Target, a tRNA-binding domain-containing protein from an Acidobacteriota bacterium: MEIELRTATIVTAERVPETDRLMRLEVDTGSEMRQLVAGIAGSYEADELPGLKITVVANLQPATIRGVESNGMVLAANTDDGPVLVTFAKDVPNGARVR

Starting design, a 94-residue minibinder: SALSGVSDLLKLIVDNLVYPFSDDFDSVKEKDKDKKAKEFGEDFANSVYQQAGGLISEDQKKRLAKAWEEAAKAGESEDEIKKKLLAALAADDQ

Folding the sequences together gives this model.
């Protein structure tokens, strides 16, 4: 199975209770809204996330992660100071194929 | 690559999940770590199994859970845990 990457925009974000790093996100993939769980709370506060353009792995099956349903994966760079979201240097529409 | 039997998607799934689970496990009280290591290993393996959507077998799921549990009980680093998880995925089914 090949990896399918798409652009998306974060619409809402909140921390997953009783976890150190998990954020629950609602994202606009251009074709639908999706709930994702992402390990980015160590680098981001929930209130700074809405509006950010991100890269999503769009071809995962739904899963429960620490009790919360997730339908995809958000890409981030691992740095010594924590994960940093992969975004775009210019404005892009949601749902564009990333390659 | 050193683990040619594991797809790039599976490597990405494991990499994405291993660190959040390891961080949460580090917060577990010392007296509870042995029991919680088993629970976290099973939860981790189930999350990987679900996201993989048929790419891994029930035997691979069981090996992931056990590899997590053993590495976590041994106090291994996140990078060493990841290496053992990928090896567990690459091993032949028995």
């Amino acid at each position: 199975m090949e990896i399918e990457l798409r652009t998306a925009t974060i619409v809402t974000a909140e921390r997953v209770p009783e976890t150190d790093r998990l954020m629950r996100l609602e994202v606009d993939t251009g074709s639908e809204m999706r709930q994702l769980v992402a390990g980015i709370a160590g680098s981001y506060e929930a209130d700074e996330l809405p509006g950010l353009k991100i890269t999503v792995v769009a071809n995962l099956q739904p899963a429960t992660i620490r009790g919360v349903e997730s339908n995809g994966m958000v890409l981030a760079a691992n740095t010594d100071d924590g994960p940093v979201l992969v975004t775009f240097a210019k404005d892009v529409p949601n749902g564009a194929r990333v390659r | 690559s050193a683990l040619s039997g594991v797809s790039d998607l599976l490597k990405l799934i494991v990499d994405n999940l291993v660190y959040p689970f390891s961080d949460d496990f580090d917060s577990v009280k010392e007296k509870d770590k042995d029991k919680k290591a088993k629970e976290f290993g099973e939860d981790f393996a189930n999350s990987v199994y679900q996201q993989a959507g048929g790419l891994i077998s029930e035997d691979q799921k069981k090996r992931l859970a056990k590899a997590w549990e053993e590495a976590a009980k041994a106090g291994e680093s996140e990078d060493e845990i990841k290496k053992k998880l990928l090896a567990a995925l690459a091993a032949d089914d028995q």

The site on the target combined nonpolar side chains, including Ile3, Leu22, Leu60, Ala63, Ile65 and Met73, with the charged Asp20, Arg21 and Arg66. The binder met it mainly through its first two helices. Every structure and binding outcome here came from prediction, not measurement.

Each step was compared with the working design, the best so far, and its replacements were kept only where stated. Residues below belong to the binder unless marked as the target's.

Step 1. Changing tyrosine 19 to glutamine and proline 20 to isoleucine was predicted to benefit binding. Position 19 only grazed the target before and after. In helix 1, Ile20 kept proline's contact with target Leu22 and also reached target Ile65. That added nonpolar contact and the removal of a helix-straining proline may have helped. Both replacements were kept.

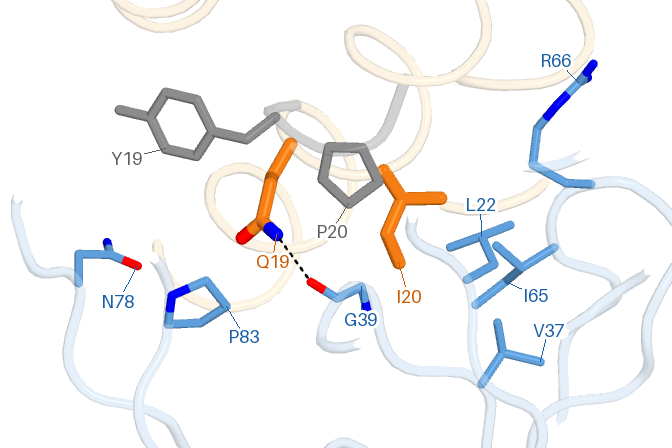
Proline 20 to isoleucine and tyrosine 19 to glutamine, with old side chains gray, new ones orange, and target residues, including Leu22, Ile65 and Asn78, blue. In every panel, a dashed line is a polar contact in that particular model; a bond that most other predictions lack is treated as absent in the text.

Step 2. Leucine 17 was changed to glutamine, phenylalanine 21 to tyrosine, aspartate 23 to serine and phenylalanine 40 to asparagine. The predicted outcome was a steep decline. Gln17 nearly lost target Ile65, Ser23 gave up the salt bridge to target Arg21, and Asn40 traded packing against target Arg66 for a hydrogen bond. Any of these losses could have contributed.

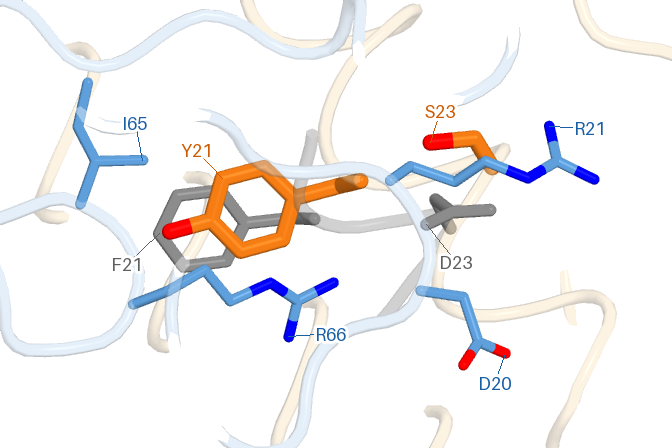
Phenylalanine 21 to tyrosine and aspartate 23 to serine, near target Arg21, Ile65 and Arg66.

Step 3. With glutamine 51 changed to phenylalanine and leucine 55 to glutamine, binding was expected to be comparable. From helix 2, Phe51 spread beyond target Ala63 onto target Leu60, Ile65, Ser70 and Met73, while loop residue 55 let go of target Met1. Gain and loss may have cancelled.

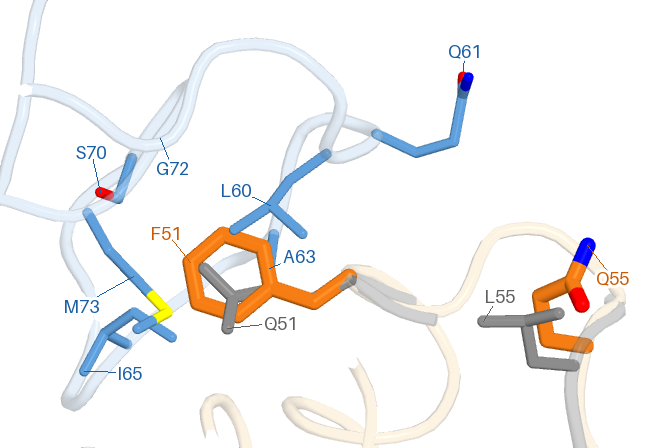
Glutamine 51 to phenylalanine and leucine 55 to glutamine, near target Leu60, Ala63 and Met73.

Step 4. In the variant taking phenylalanine 21 to tyrosine, aspartate 24 to glutamate, glutamine 51 to phenylalanine and leucine 55 to glutamine, modelled binding was stronger than in the working design. Position 21 shifted from target Arg66 to target Ile65. The longer Glu24 exchanged a salt bridge with target Arg66 for hydrogen bonds to the backbone of target Asp20 and Arg21. Phe51 again covered the patch around target Ala63, and Gln55 now touched target Met1.

Since the last two replacements had been neutral as a pair, the gain probably required one or both of the first two. All four were carried forward.

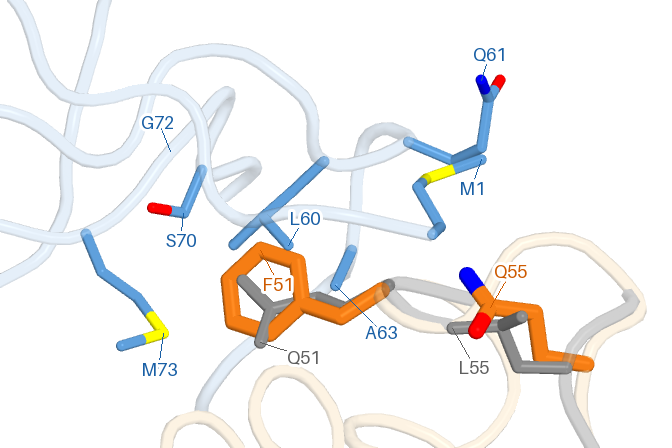
Glutamine 51 to phenylalanine and leucine 55 to glutamine, with target Met1, Leu60, Gly72 and Met73.

Step 5. Given leucine 85 to alanine and alanine 87 to glutamate, predicted binding stayed level. Both positions lay in helix 4 and made no lasting contact with the target in either form.

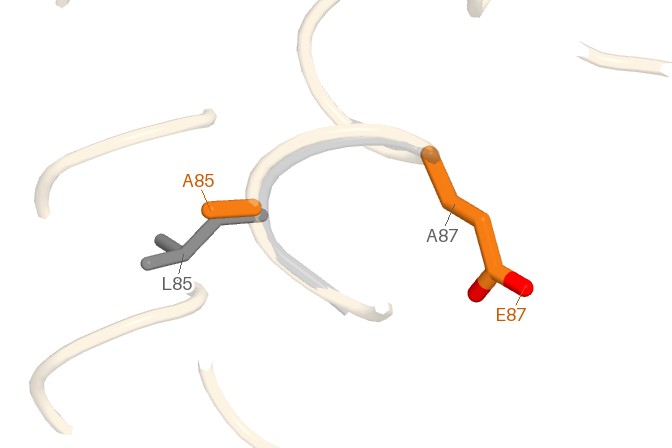
Leucine 85 to alanine and alanine 87 to glutamate, with no target residue near enough to draw.

Step 6. Changing leucine 17 to valine, tyrosine 21 to phenylalanine, glutamate 39 to isoleucine and phenylalanine 51 to methionine was predicted to be highly detrimental. Positions 17 and 21 both left target Ile65, and Met51 covered much less surface than the ring had. Thinner nonpolar packing was a plausible cause.

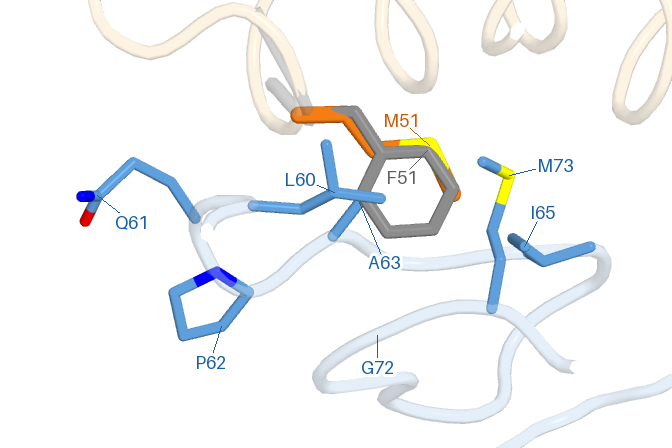
Phenylalanine 51 to methionine, beside target Leu60, Ala63 and Ile65.

Step 7. Asparagine 16 was changed to methionine, isoleucine 20 to serine, serine 27 to leucine and serine 47 to aspartate. The computed result was a large decline. Met16 reached more nonpolar surface, but the small Ser20 lost target Leu22 and Ile65. Hydrogen bonds from position 27 to target Asp20 and from position 47 to target Thr64 also disappeared. The losses apparently outweighed the gain.

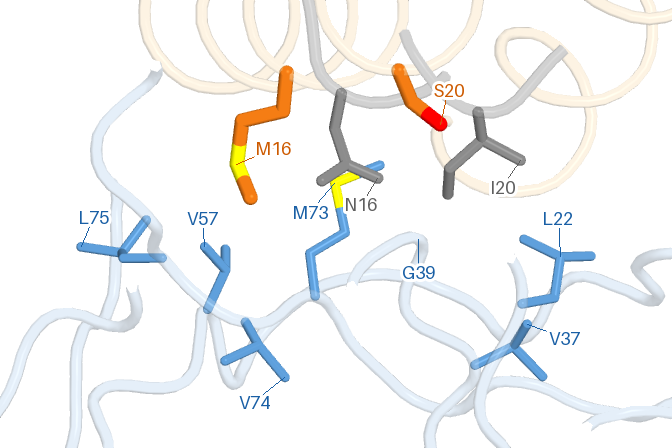
Asparagine 16 to methionine and isoleucine 20 to serine, near target Leu22, Val57 and Met73.

Step 8. With tyrosine 21 changed to threonine and glutamate 24 to glutamine, binding was expected to be poorer. The short Thr21 no longer reached target Ile65, and the uncharged Gln24 lacked the hydrogen bonds to the backbone of target Asp20 and Arg21. This supported the inference that at least one of these positions mattered.

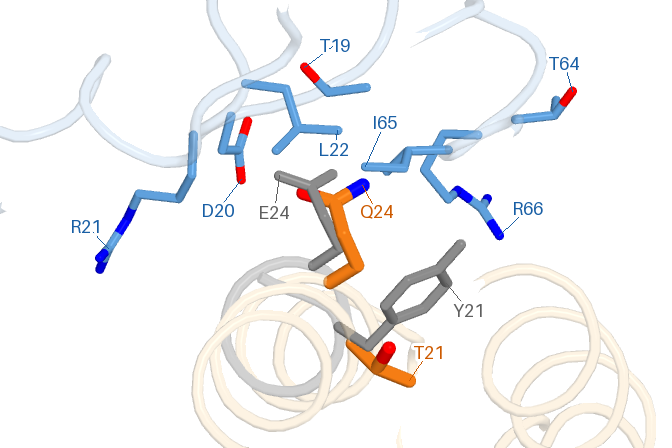
Glutamate 24 to glutamine and tyrosine 21 to threonine, near target Asp20, Arg21 and Ile65.

Step 9. In the variant taking leucine 12 to phenylalanine, glutamate 24 to leucine, glutamate 39 to aspartate and phenylalanine 40 to leucine, modelled binding was much weaker. Phe12 gained packing, but Leu40 lost target Arg66. Leu24 had no side-chain atoms able to hydrogen-bond, and the polar links from Asp23 and Ser27 went too, suggesting a loosened hold on the target's Asp20 loop.

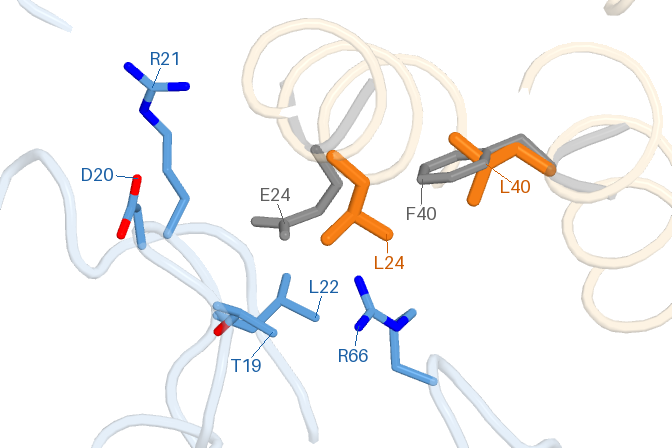
Glutamate 24 to leucine and phenylalanine 40 to leucine, near target Asp20, Leu22 and Arg66.

Step 10. Given leucine 12 to methionine, isoleucine 20 to threonine, tyrosine 21 to tryptophan and serine 47 to lysine, predicted binding dropped sharply. Met12 swapped target Met73 for target Val57 and Leu75. Although Lys47 reached target Ile65, positions 17, 20 and 21 all lost it, which may have unseated helix 1.

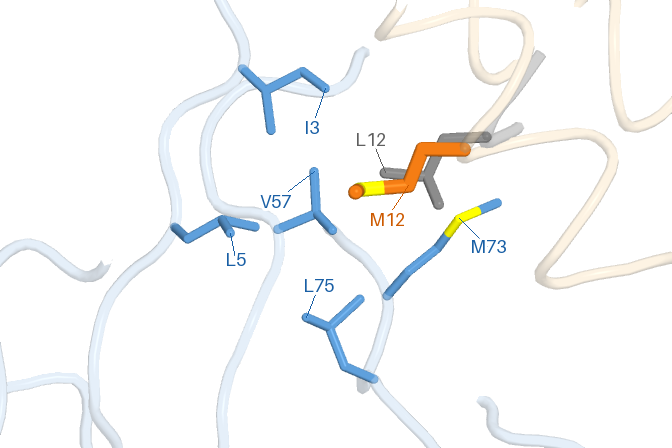
Leucine 12 to methionine, among target Ile3, Val57, Met73 and Leu75.

Step 11. Changing serine 47 to alanine and glutamine 94 to asparagine was predicted to be neutral. The terminal residue stayed off the interface. Ala47 lacked the hydroxyl that had bonded to the backbone of target Thr64, so that bond appeared dispensable.

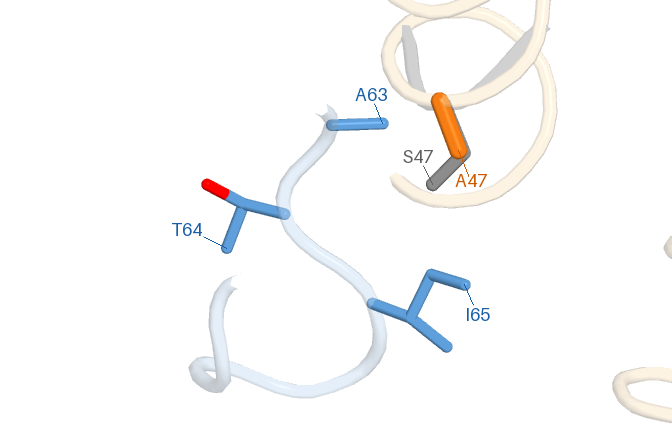
Serine 47 to alanine, beside target Ala63, Thr64 and Ile65.

Step 12. Alanine 2 was changed to proline and serine 47 to alanine. The computed outcome was essentially no change. Position 2 sat in a loop without stable target contact, and losing the bond to target Thr64 again carried no evident cost.

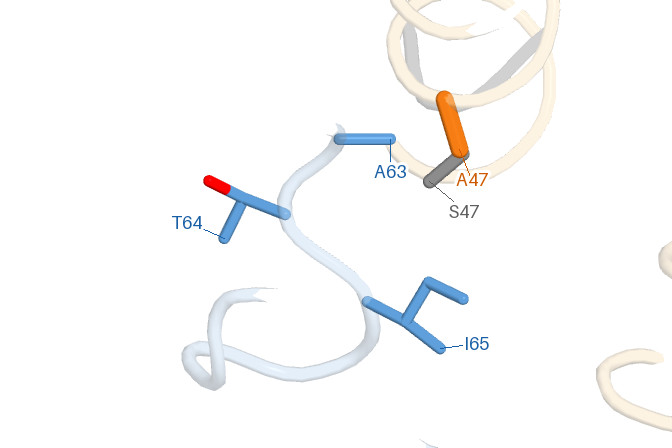
Serine 47 to alanine, with target Thr64 and its neighbours.

Step 13. With leucine 9 changed to phenylalanine and phenylalanine 40 to tyrosine, binding was expected to be similar. Phe9 lay against target Met1, Ile3 and Leu60, as leucine had. Tyr40 kept a ring against target Arg66 and added a hydrogen bond, without apparent net benefit.

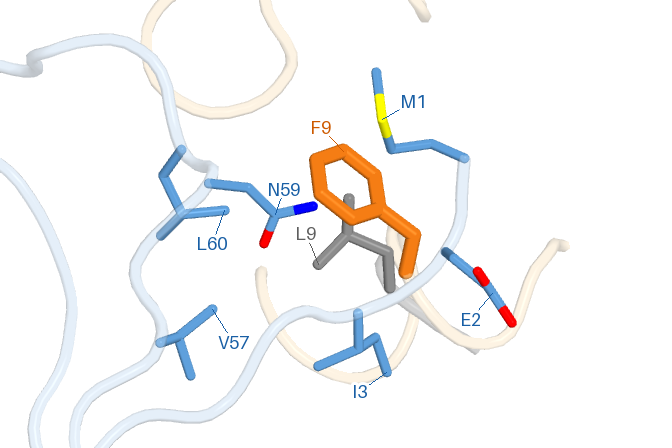
Leucine 9 to phenylalanine, near target Met1, Ile3 and Leu60.

Step 14. In the variant taking leucine 9 to lysine, asparagine 16 to leucine, serine 27 to valine and phenylalanine 51 to leucine, modelled binding was weaker. Lys9 bonded to the backbone of target Asn59 but brought charge to a nonpolar patch. Leu16 added target Leu75, perhaps too little to offset a narrower footprint at position 51 and lost polar links to target Asp20 and Arg21.

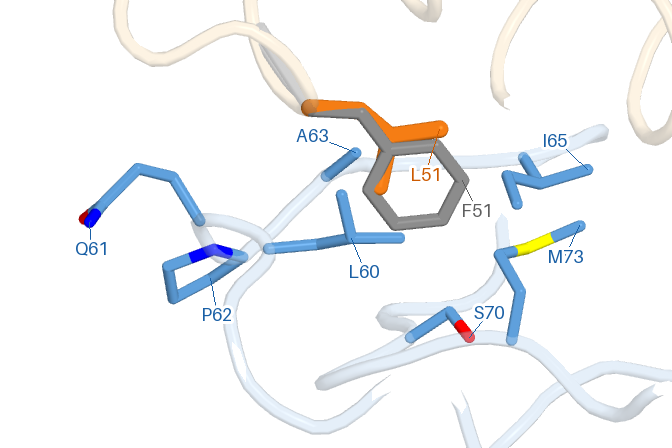
Phenylalanine 51 to leucine, beside target Leu60, Ala63 and Met73.

Step 15. Given glutamine 19 to glutamate, glutamate 24 to histidine, phenylalanine 51 to glutamine and glycine 53 to glutamine, predicted binding fell steeply. Position 19 lost a hydrogen bond that the working design made to the backbone of target Gly39, and His24 lost those to target Asp20 and Arg21. Gln51 packed against target Ala63 alone. New contacts from Gln53 apparently could not compensate.

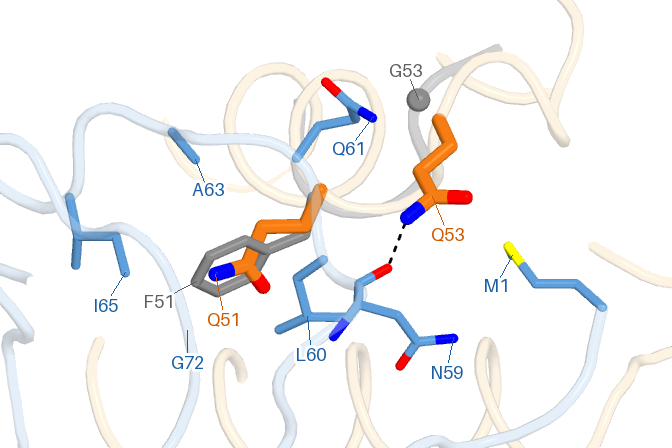
Phenylalanine 51 to glutamine and glycine 53 to glutamine, near target Met1, Asn59, Gln61 and Ala63.

Step 16. Changing leucine 12 to isoleucine, leucine 17 to glutamine, glutamate 39 to glutamine and phenylalanine 40 to histidine was predicted to be detrimental. Ile12 lost target Met73, the polar Gln17 moved there from target Ile65, and His40 came away from target Arg66. The cost may have been spread across these positions.

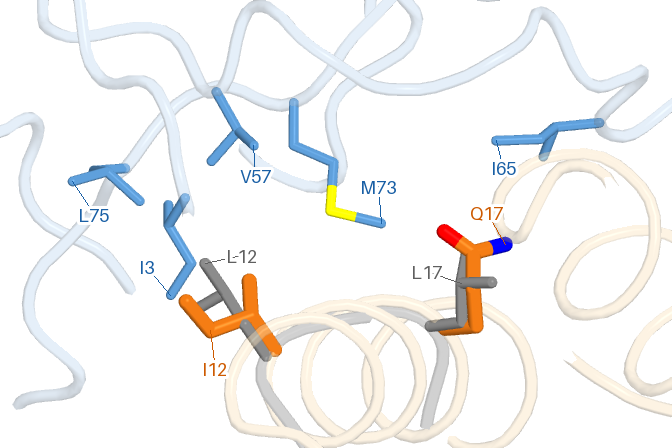
Leucine 12 to isoleucine and leucine 17 to glutamine, near target Ile3, Ile65 and Met73.

Step 17. Leucine 17 was changed to isoleucine, phenylalanine 40 to tyrosine, aspartate 43 to glutamate and phenylalanine 51 to leucine. The predicted outcome was a large decline. Target Arg66 gained hydrogen bonds and a salt bridge from Glu43, but Ile17 only brushed target Ile65, and Leu51 lost target Ile65, Ser70, Gly72 and Met73. Extra polar bonds seemed a poor substitute for that packing.

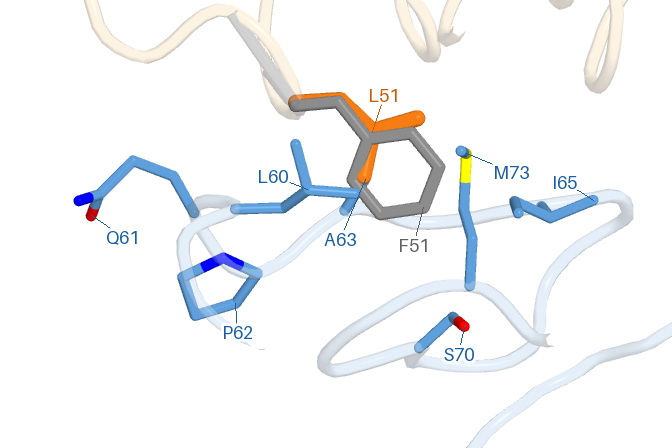
Phenylalanine 51 to leucine, with target Leu60, Ile65 and Ser70.

Step 18. With isoleucine 13 changed to tyrosine, isoleucine 20 to phenylalanine, glutamate 39 to aspartate and phenylalanine 51 to tyrosine, binding was expected to be far poorer. Tyr13 moved from target Leu60 to target Ala63, while Tyr51 retreated to target Leu60 and Gln61, losing its backbone hydrogen bond. Phe20 lost target Ile65. The larger rings may have crowded the interface.

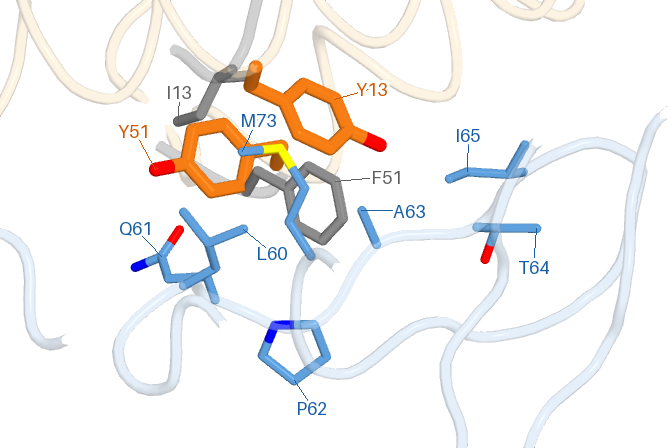
Phenylalanine 51 to tyrosine and isoleucine 13 to tyrosine, near target Leu60, Gln61 and Ala63.

Step 19. In the variant taking leucine 17 to isoleucine, serine 27 to histidine, glutamine 50 to alanine and phenylalanine 51 to tyrosine, modelled binding was weaker. Tyr51 kept most of its packing and hydrogen-bonded to target Ser70 and Gly72, and His27 still bonded to target Asp20. The cost may instead have come from Ile17 slipping off target Ile65, or Ala50 losing the bond to target Thr64.

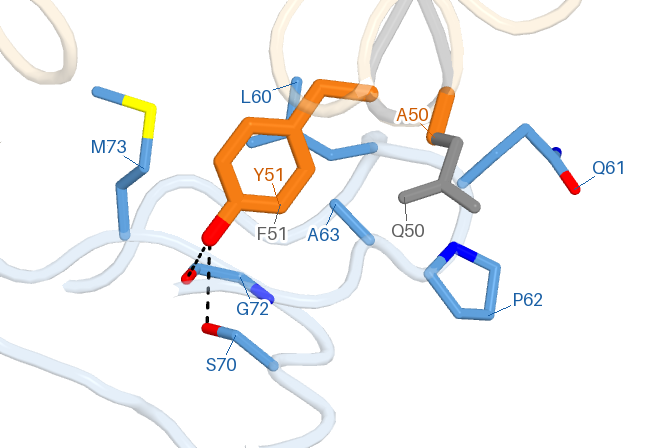
Phenylalanine 51 to tyrosine and glutamine 50 to alanine, near target Ala63, Ser70 and Gly72.

The best design overall came from step 4 and carried Gln19, Ile20, Tyr21, Glu24, Phe51 and Gln55. It was predicted to bind far better than the start, with a confidently modelled interface.

Final design: SALSGVSDLLKLIVDNLVQIYSDEFDSVKEKDKDKKAKEFGEDFANSVYQFAGGQISEDQKKRLAKAWEEAAKAGESEDEIKKKLLAALAADDQ

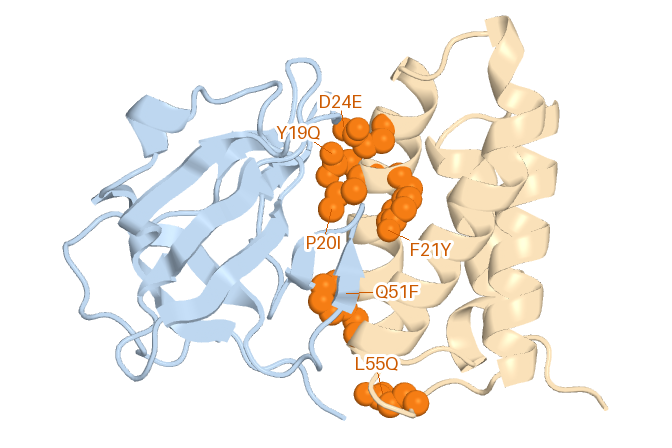
The final complex, with the target pale blue, the binder pale orange and side chains that differ from the start as orange spheres.

Against this target, the predictions favored close nonpolar packing around target Ile65, supplied by Leu17, Ile20, Tyr21 and Phe51. Phenylalanine gave the broadest packing at position 51, although its benefit was never isolated. Leu9, Leu12 and Ile13 extended the nonpolar face toward target Ile3 and Leu60, and phenylalanine or tyrosine at position 40 suited target Arg66. At the target's Asp20 loop, the predictions favored polar partners: Glu24 for the backbone, Asp23 for target Arg21 and a hydrogen-bonding side chain at position 27. The Ser47 hydroxyl appeared optional.

Because replacements came in groups, the cautions remained inferences. The predictions disfavored shorter, more polar or differently branched side chains around target Ile65, several enlarged side chains at once, and broken polar links to the Asp20 loop, even when new contacts formed elsewhere.